The target is Selenoprotein W from Deuterostomia: MQLCILIIINIVAYLRLKTELEDQFDDLKFEVEATRSVTGYFEVSVNGKLVHSKKGGDGYVDSPSKLEKIVKAVEAAQ

The starting antibody Fv, numbered sequentially along each chain, is: VH: EVQLQQSGAELVKPGASVKLSCTASGFTYTRFQIHWVKQRPEKGLEWIGRIILRRGATKYDPKFQDKATITADTSSNTAYLQLSSLTSEDTAVYYCAGAYTLELDYWGQGTTLTVSS VL: DIQMTQSPASLSASVGETVTITCRASGNVNQFLAWYQQKQGKSPQLLVYNANKLADGVPSRFSGSGSGTQYSLKINSLQPEDFGSYYCQHTYIYPRTFGGGTKLEIK

Backbone model:
Amino acid sequence: MQLCILIIINIVAYLRLKTELEDQFDDLKFEVEATRSVTGYFEVSVNGKLVHSKKGGDGYVDSPSKLEKIVKAVEAAQ
Amino acid sequence: EVQLQQSGAELVKPGASVKLSCTASGFTYTRFQIHWVKQRPEKGLEWIGRIILRRGATKYDPKFQDKATITADTSSNTAYLQLSSLTSEDTAVYYCAGAYTLELDYWGQGTTLTVSS
Amino acid sequence: DIQMTQSPASLSASVGETVTITCRASGNVNQFLAWYQQKQGKSPQLLVYNANKLADGVPSRFSGSGSGTQYSLKINSLQPEDFGSYYCQHTYIYPRTFGGGTKLEIK
Repeated sequence: MQLCILIIINIVAYLRLKTELEDQFDDLKFEVEATRSVTGYFEVSVNGKLVHSKKGGDGYVDSPSKLEKIVKAVEAAQ
Repeated sequence: EVQLQQSGAELVKPGASVKLSCTASGFTYTRFQIHWVKQRPEKGLEWIGRIILRRGATKYDPKFQDKATITADTSSNTAYLQLSSLTSEDTAVYYCAGAYTLELDYWGQGTTLTVSS
Repeated sequence: DIQMTQSPASLSASVGETVTITCRASGNVNQFLAWYQQKQGKSPQLLVYNANKLADGVPSRFSGSGSGTQYSLKINSLQPEDFGSYYCQHTYIYPRTFGGGTKLEIK
């Protein structure tokens, strides 16, 4: 099963998350959408379900617990 | 806090196999990984491979793919490194190291393996 | 596979000096670069991750820098406890290889 993960903006934060997720799972499909303006969005959806939202107050994925939440969502969708 | 306890020193003959162990405690995430690292004095640190402890998924450096087998027992939170067809080149200290992400945050005490006839 | 070339292999310095250790990657590692310290007879310890972020408890006299294929670890005002071996490791693609190490000795 391949998962579509939508991540908006901040190439460095995106590359870190992508590498961390590819470290845990094979065959992930990443769909990346960059905004045309500096909005500070960093929104992660797994198969259309939002699981991490910087706009909603989550910030970047910069802690073990934030990453684990996303990992659990990917596991559940498989 | 995460702790890694490794099995004791081994003295084995060439051609034999050995199985080293690393027991993890104090971790809380399903993504926790055990990595194995070889250290010979003249070669420094060499990455062998890793296992995701709760899922059993492995990755290896290709140069160790025919030498090393990494397994885990989830009931005891123990990872194993099995080394086959031992030669003098396998004489080293072997570390297990734990990671929640990409970096090796936690290290066991090391296990000395001596391969001698 | 990405290979790490670390230099110098050994370095002699006095307490109070500033030293720099470098690692060159054979391909872009995108800031996924860690530094480890190993004191004599001990296990390695993480010093720096993500090229320039200090691990918890690491003194501020340590700093990492670099991008792309070129990375450095700088130790300002060396202390007696800083002598030992240092290793870089890229944490990008598998295999996640180490540099050859740098032995930092007291002059």

All structures and binding effects here are computed estimates that no experiment has checked.

What follows from heavy-chain R to E at position 31, L to F at 102 and E to K at 103? The mutant is predicted to be tolerated, with no real change, so the starting design remains the current lead. Heavy-chain salt bridges from R31 to target E68 and from E103 to target R16 disappear, and E31 puts like charges together. Heavy-chain Y100 gains packing on target P64, which may compensate.

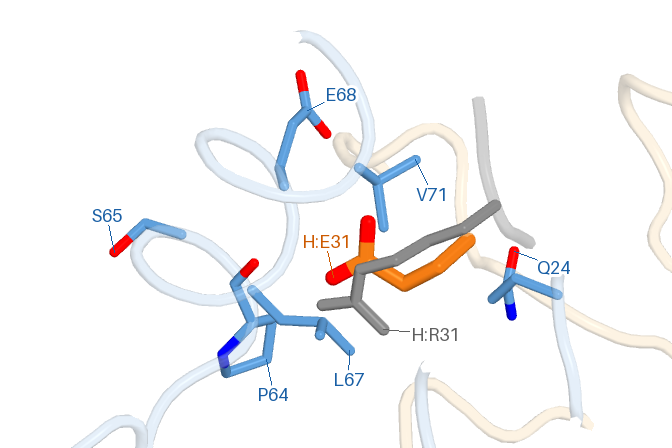
Heavy-chain R to E at position 31 near target Q24, P64 and E68, with the old side chain gray, the new one orange and target residues blue. Throughout, dashed lines are the polar contacts of just the one model drawn; the description keeps to bonds found in a majority of the models.

What about heavy-chain Y to H at position 29 and L to T at 102, with light-chain Y to F at 94? Computed binding goes down, and no reliable complex emerges. Light-chain F94 lacks the hydroxyl that could bond to target D23, while the smaller heavy-chain residues may cover target P64 and T19 less well.

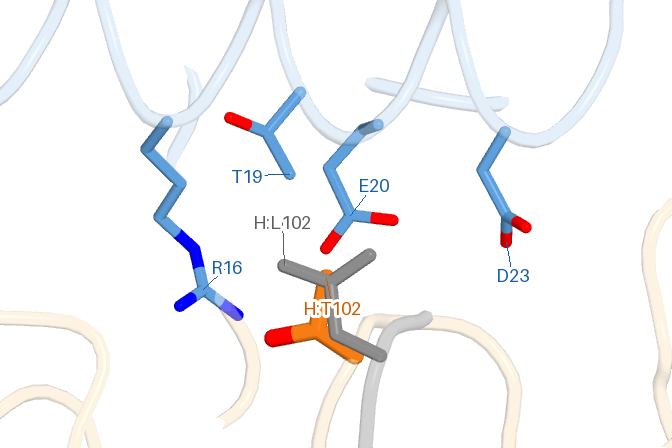
Heavy-chain L to T at position 102, with target R16, T19, E20 and D23.

How do heavy-chain R to N at position 31 and Q to S at 33 fare with light-chain T to Q at 91? Computed binding holds level, and the current lead stays. Heavy-chain N31 only grazes the target and S33 gives up a hydrogen bond to target D23. New packing by heavy-chain T30 and Y100, on target E68 and P64 respectively, may offset this.

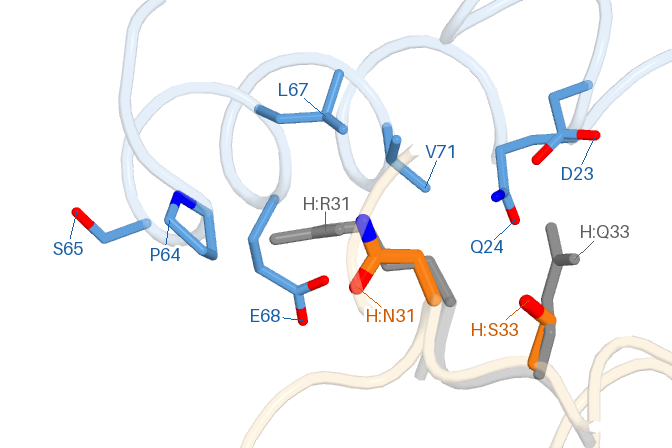
Heavy-chain R to N at position 31 and Q to S at 33, with target D23, Q24 and E68.

Suppose the heavy chain takes T to V at position 101 and L to E at 102, and the light chain Y to H at 94? This mutant is inferior by the score, and its placement is uncertain. Valine cannot reproduce heavy-chain T101's side-chain hydrogen bonding, and T101 bonds to target R16. Heavy-chain E102 would bring negative charge toward target E20 and D23, a plausible repulsion.

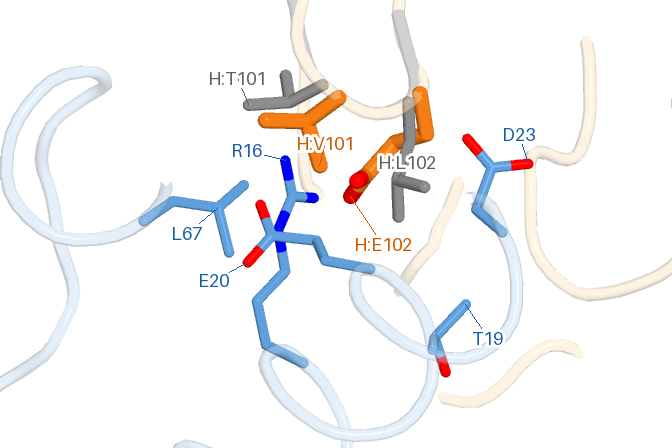
Heavy-chain T to V at position 101 and L to E at 102, overlaid on the earlier pose beside target R16, E20 and D23.

Where do heavy-chain R to L at position 31, R to Y at 55 and L to Q at 102 lead? They are computed to be unfavorable, with no dependable binding geometry. The two arginines pair with target E68 and E75 in the current lead. Since other mutants tolerate losing R31, the loss of R55 or of L102's packing may matter more.

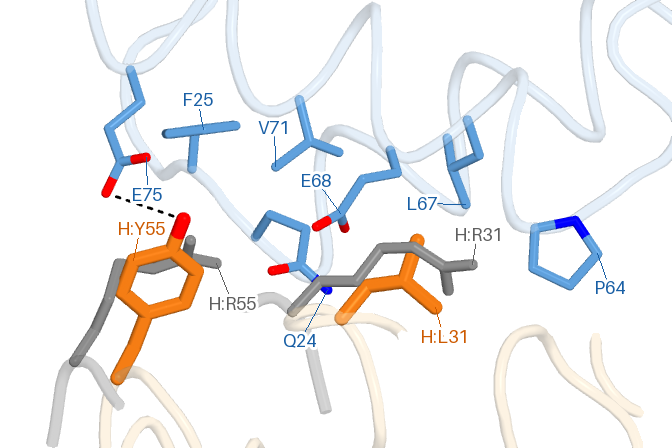
Heavy-chain R to L at position 31 and R to Y at 55, with target Q24, E68 and E75.

What is the effect of heavy-chain Q to S at position 33, R to K at 54 and A to K at 57? Computed binding goes up, and this mutant becomes the current lead. Where alanine made no stable contact, heavy-chain K57 bonds to the backbone of target D23 and forms a salt bridge with target D26. That charge match is the likeliest explanation, since S33 and K54 make no lasting target contact.

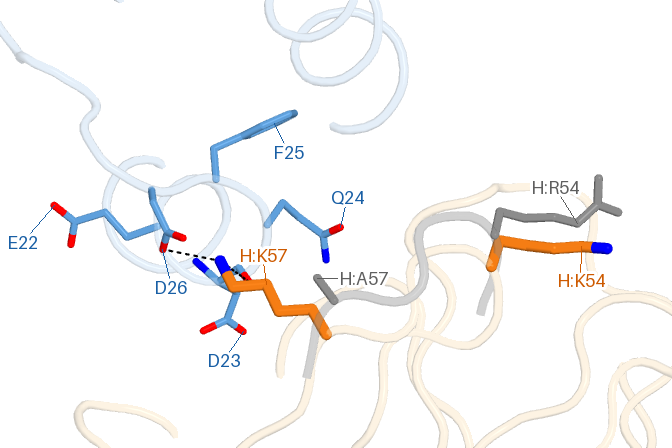
Heavy-chain A to K at position 57 and R to K at 54, with target residues E22 through D26.

How does the current lead respond to heavy-chain Y to F at position 29 and T to V at 101, plus light-chain F to Y at 32? The set is predicted to be severely damaging and cannot be placed with confidence. Each substitution removes or adds a hydroxyl. Heavy-chain T101's bond to target R16 may be missed, or light-chain Y32 may fit poorly against target L15, R16 and T19.

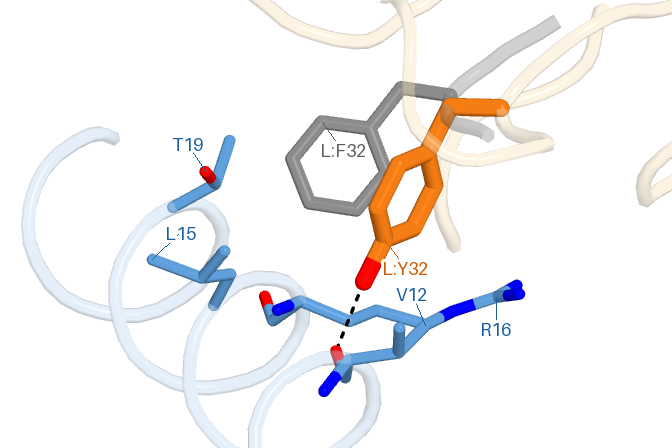
Light-chain F to Y at position 32, with target V12, L15, R16 and T19.

What comes of heavy-chain Y to R at position 100 with light-chain F to D at 32 and R to Q at 96? Computed binding goes down sharply, leaving no trustworthy pose. Light-chain D32 offers a small charged group where a ring covered target L15, and Q96 cannot keep the salt bridge to target D23. Either could contribute.

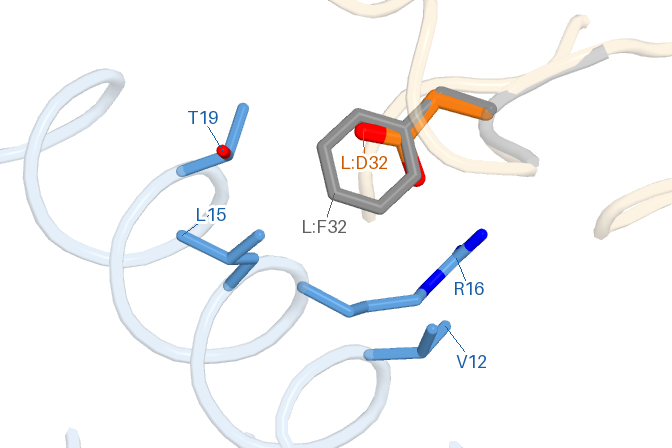
Light-chain F to D at position 32, overlaid on the earlier pose beside target L15, R16 and T19.

And heavy-chain T to I at position 101 and L to M at 102, alongside light-chain F to G at 32? The combination is computed to be unfavorable. Heavy-chain I101 reaches target S63, P64 and L67 but drops the bond to R16. Heavy-chain M102 and light-chain G32 also lose their packing on target R16, and G32 leaves L15 and T19 too. Uncovering this helix apparently outweighs the new contacts.

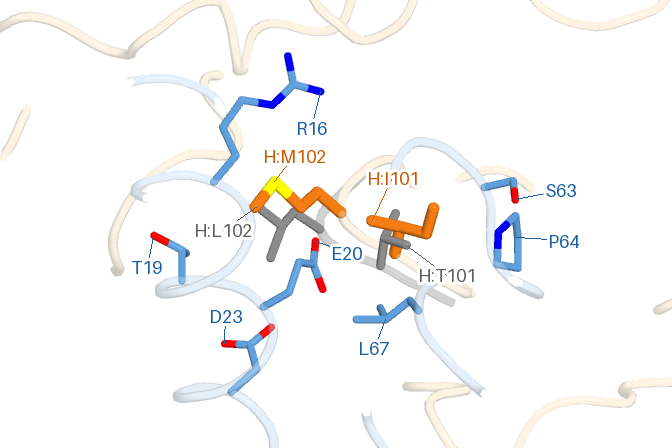
Heavy-chain T to I at position 101 and L to M at 102, with target R16, E20, P64 and L67.

What happens with heavy-chain R to H at position 31 and L to I at 53, plus light-chain T to E at 91? They are predicted to be advantageous, and all are carried forward. Heavy-chain H31 surrenders the salt bridge to target E68 but keeps hydrogen bonds to Q24 and P64 and adds packing on V71. Neighboring heavy-chain T30 regains hydrogen bonds to target E68. This pair may explain the gain, as the other substituted residues make little or no contact.

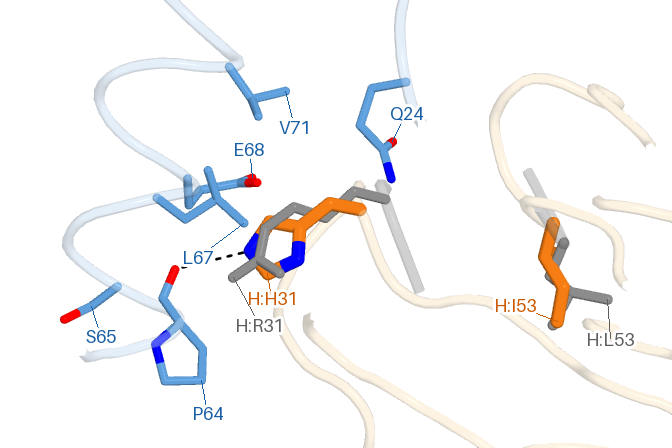
Heavy-chain R to H at position 31 and L to I at 53, with target Q24, P64, E68 and V71.

How do heavy-chain H to W at position 31 and K to Q at 57 perform with light-chain Y to S at 92? The mutant is far inferior by the score. Heavy-chain W31 packs on the same residues but loses histidine's hydrogen bonds, and T30 lets go of target E68. Heavy-chain Q57 loses the salt bridge to target D26. Packing alone seems a poor replacement for these polar contacts.

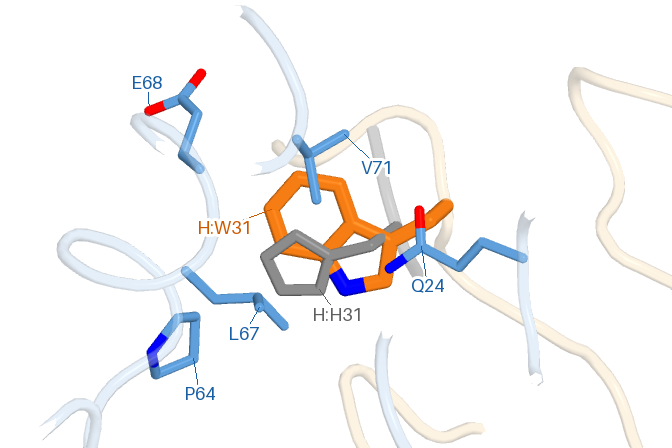
Heavy-chain H to W at position 31, with target Q24, P64, L67, E68 and V71.

What results from heavy-chain T to R at position 30, R to L at 50 and R to Q at 55? Computed binding goes down. Heavy-chain R30 takes over the salt bridge to target E75 from position 55 but abandons E68, while L50 loses the bond to target D23's backbone. Relocating the bridge apparently does not cover those losses.

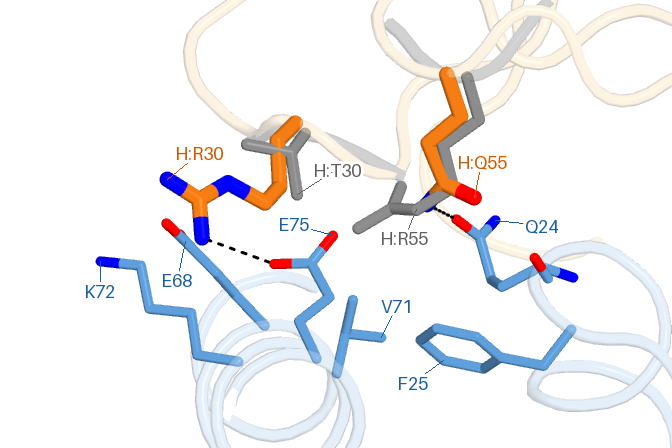
Heavy-chain T to R at position 30 and R to Q at 55, with target E68, K72 and E75.

What about heavy-chain K to R at position 57 and L to F at 102, with light-chain Y to L at 94? This is predicted to be damaging. Heavy-chain R57 still pairs with target D26, though it loses backbone bonds to E22 and F25, and F102 keeps leucine's partners. Light-chain L94 no longer bonds to or packs on target D23, a plausible cost.

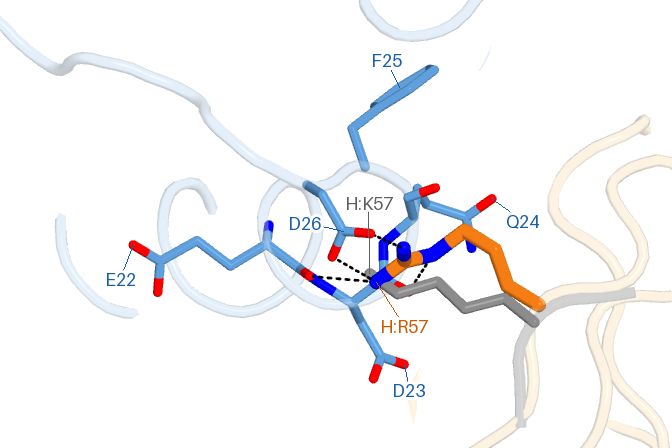
Heavy-chain K to R at position 57, with target residues E22 through D26.

How does heavy-chain D to E at position 105 work with light-chain N to I at 30 and L to M at 33? The mutant is superior by the score and becomes the current lead. Light-chain I30 gives target L15 a hydrophobic partner in place of an amide, and light-chain F32 recovers packing on target T19. Better nonpolar contact may be responsible, although indirect effects from the other substitutions remain possible.

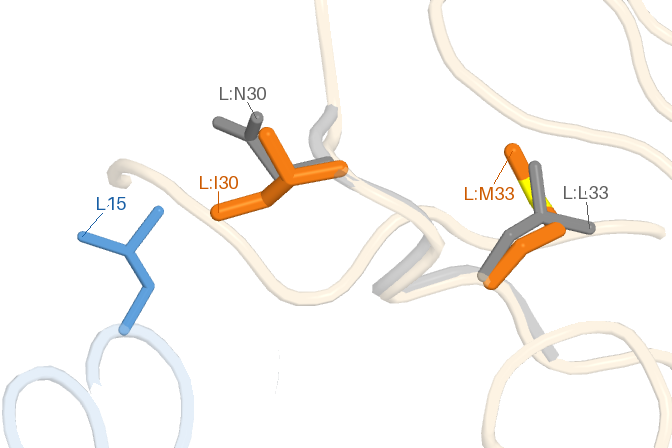
Light-chain N to I at position 30 and L to M at 33, with target L15.

What do heavy-chain R to N at position 50 and K to S at 57 do together with light-chain R to N at 96? They are computed to be strongly unfavorable. The shorter, neutral side chains lose their bonds to target D23 and D26, probably leaving this acidic patch poorly matched even though heavy-chain K59 picks up D26.

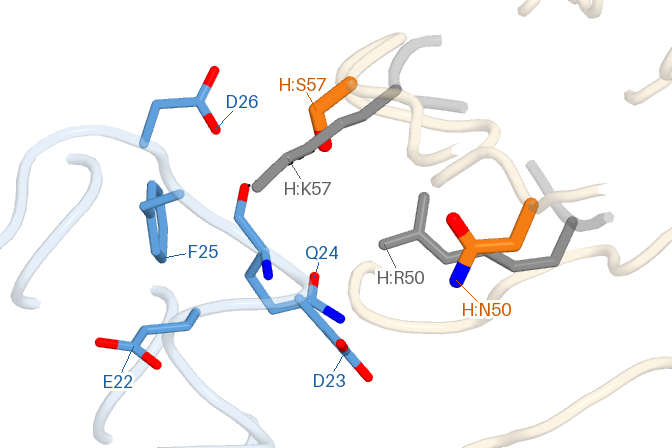
Heavy-chain K to S at position 57 and R to N at 50, with target residues E22 through D26.

The best design retains heavy-chain H31, S33, I53, K54, K57 and E105 and light-chain I30, M33 and E91. It is far superior to the start by the score, with a moderately confident predicted interface: VH: EVQLQQSGAELVKPGASVKLSCTASGFTYTHFSIHWVKQRPEKGLEWIGRIIIKRGKTKYDPKFQDKATITADTSSNTAYLQLSSLTSEDTAVYYCAGAYTLELEYWGQGTTLTVSS VL: DIQMTQSPASLSASVGETVTITCRASGNVIQFMAWYQQKQGKSPQLLVYNANKLADGVPSRFSGSGSGTQYSLKINSLQPEDFGSYYCQHEYIYPRTFGGGTKLEIK

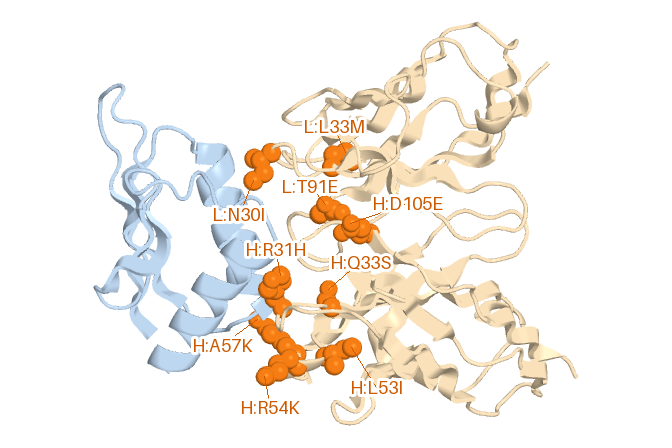
The final complex, with the target pale blue, the binder pale orange and side chains that differ from the start as orange spheres.

The predictions favor positive, hydrogen-bonding side chains around target D23 and D26: heavy-chain R50 and K57 and light-chain R96, supported by light-chain Y94. Along target L15 to E20, they favor nonpolar packing from light-chain I30 and F32 and heavy-chain L102, with heavy-chain T101 and E103 bonding to target R16. Toward target Q24 and P64 to E75, they favor heavy-chain Y29, T30, H31 and R55, which combine packing with polar contacts.

Because substitutions come in groups, individual contributions remain inferred. Still, the predictions argue against stripping positive charge from the acidic patch, removing light-chain F32's ring, putting a small or acidic residue at heavy-chain position 102, or trading established hydrogen bonds for hydrophobic bulk.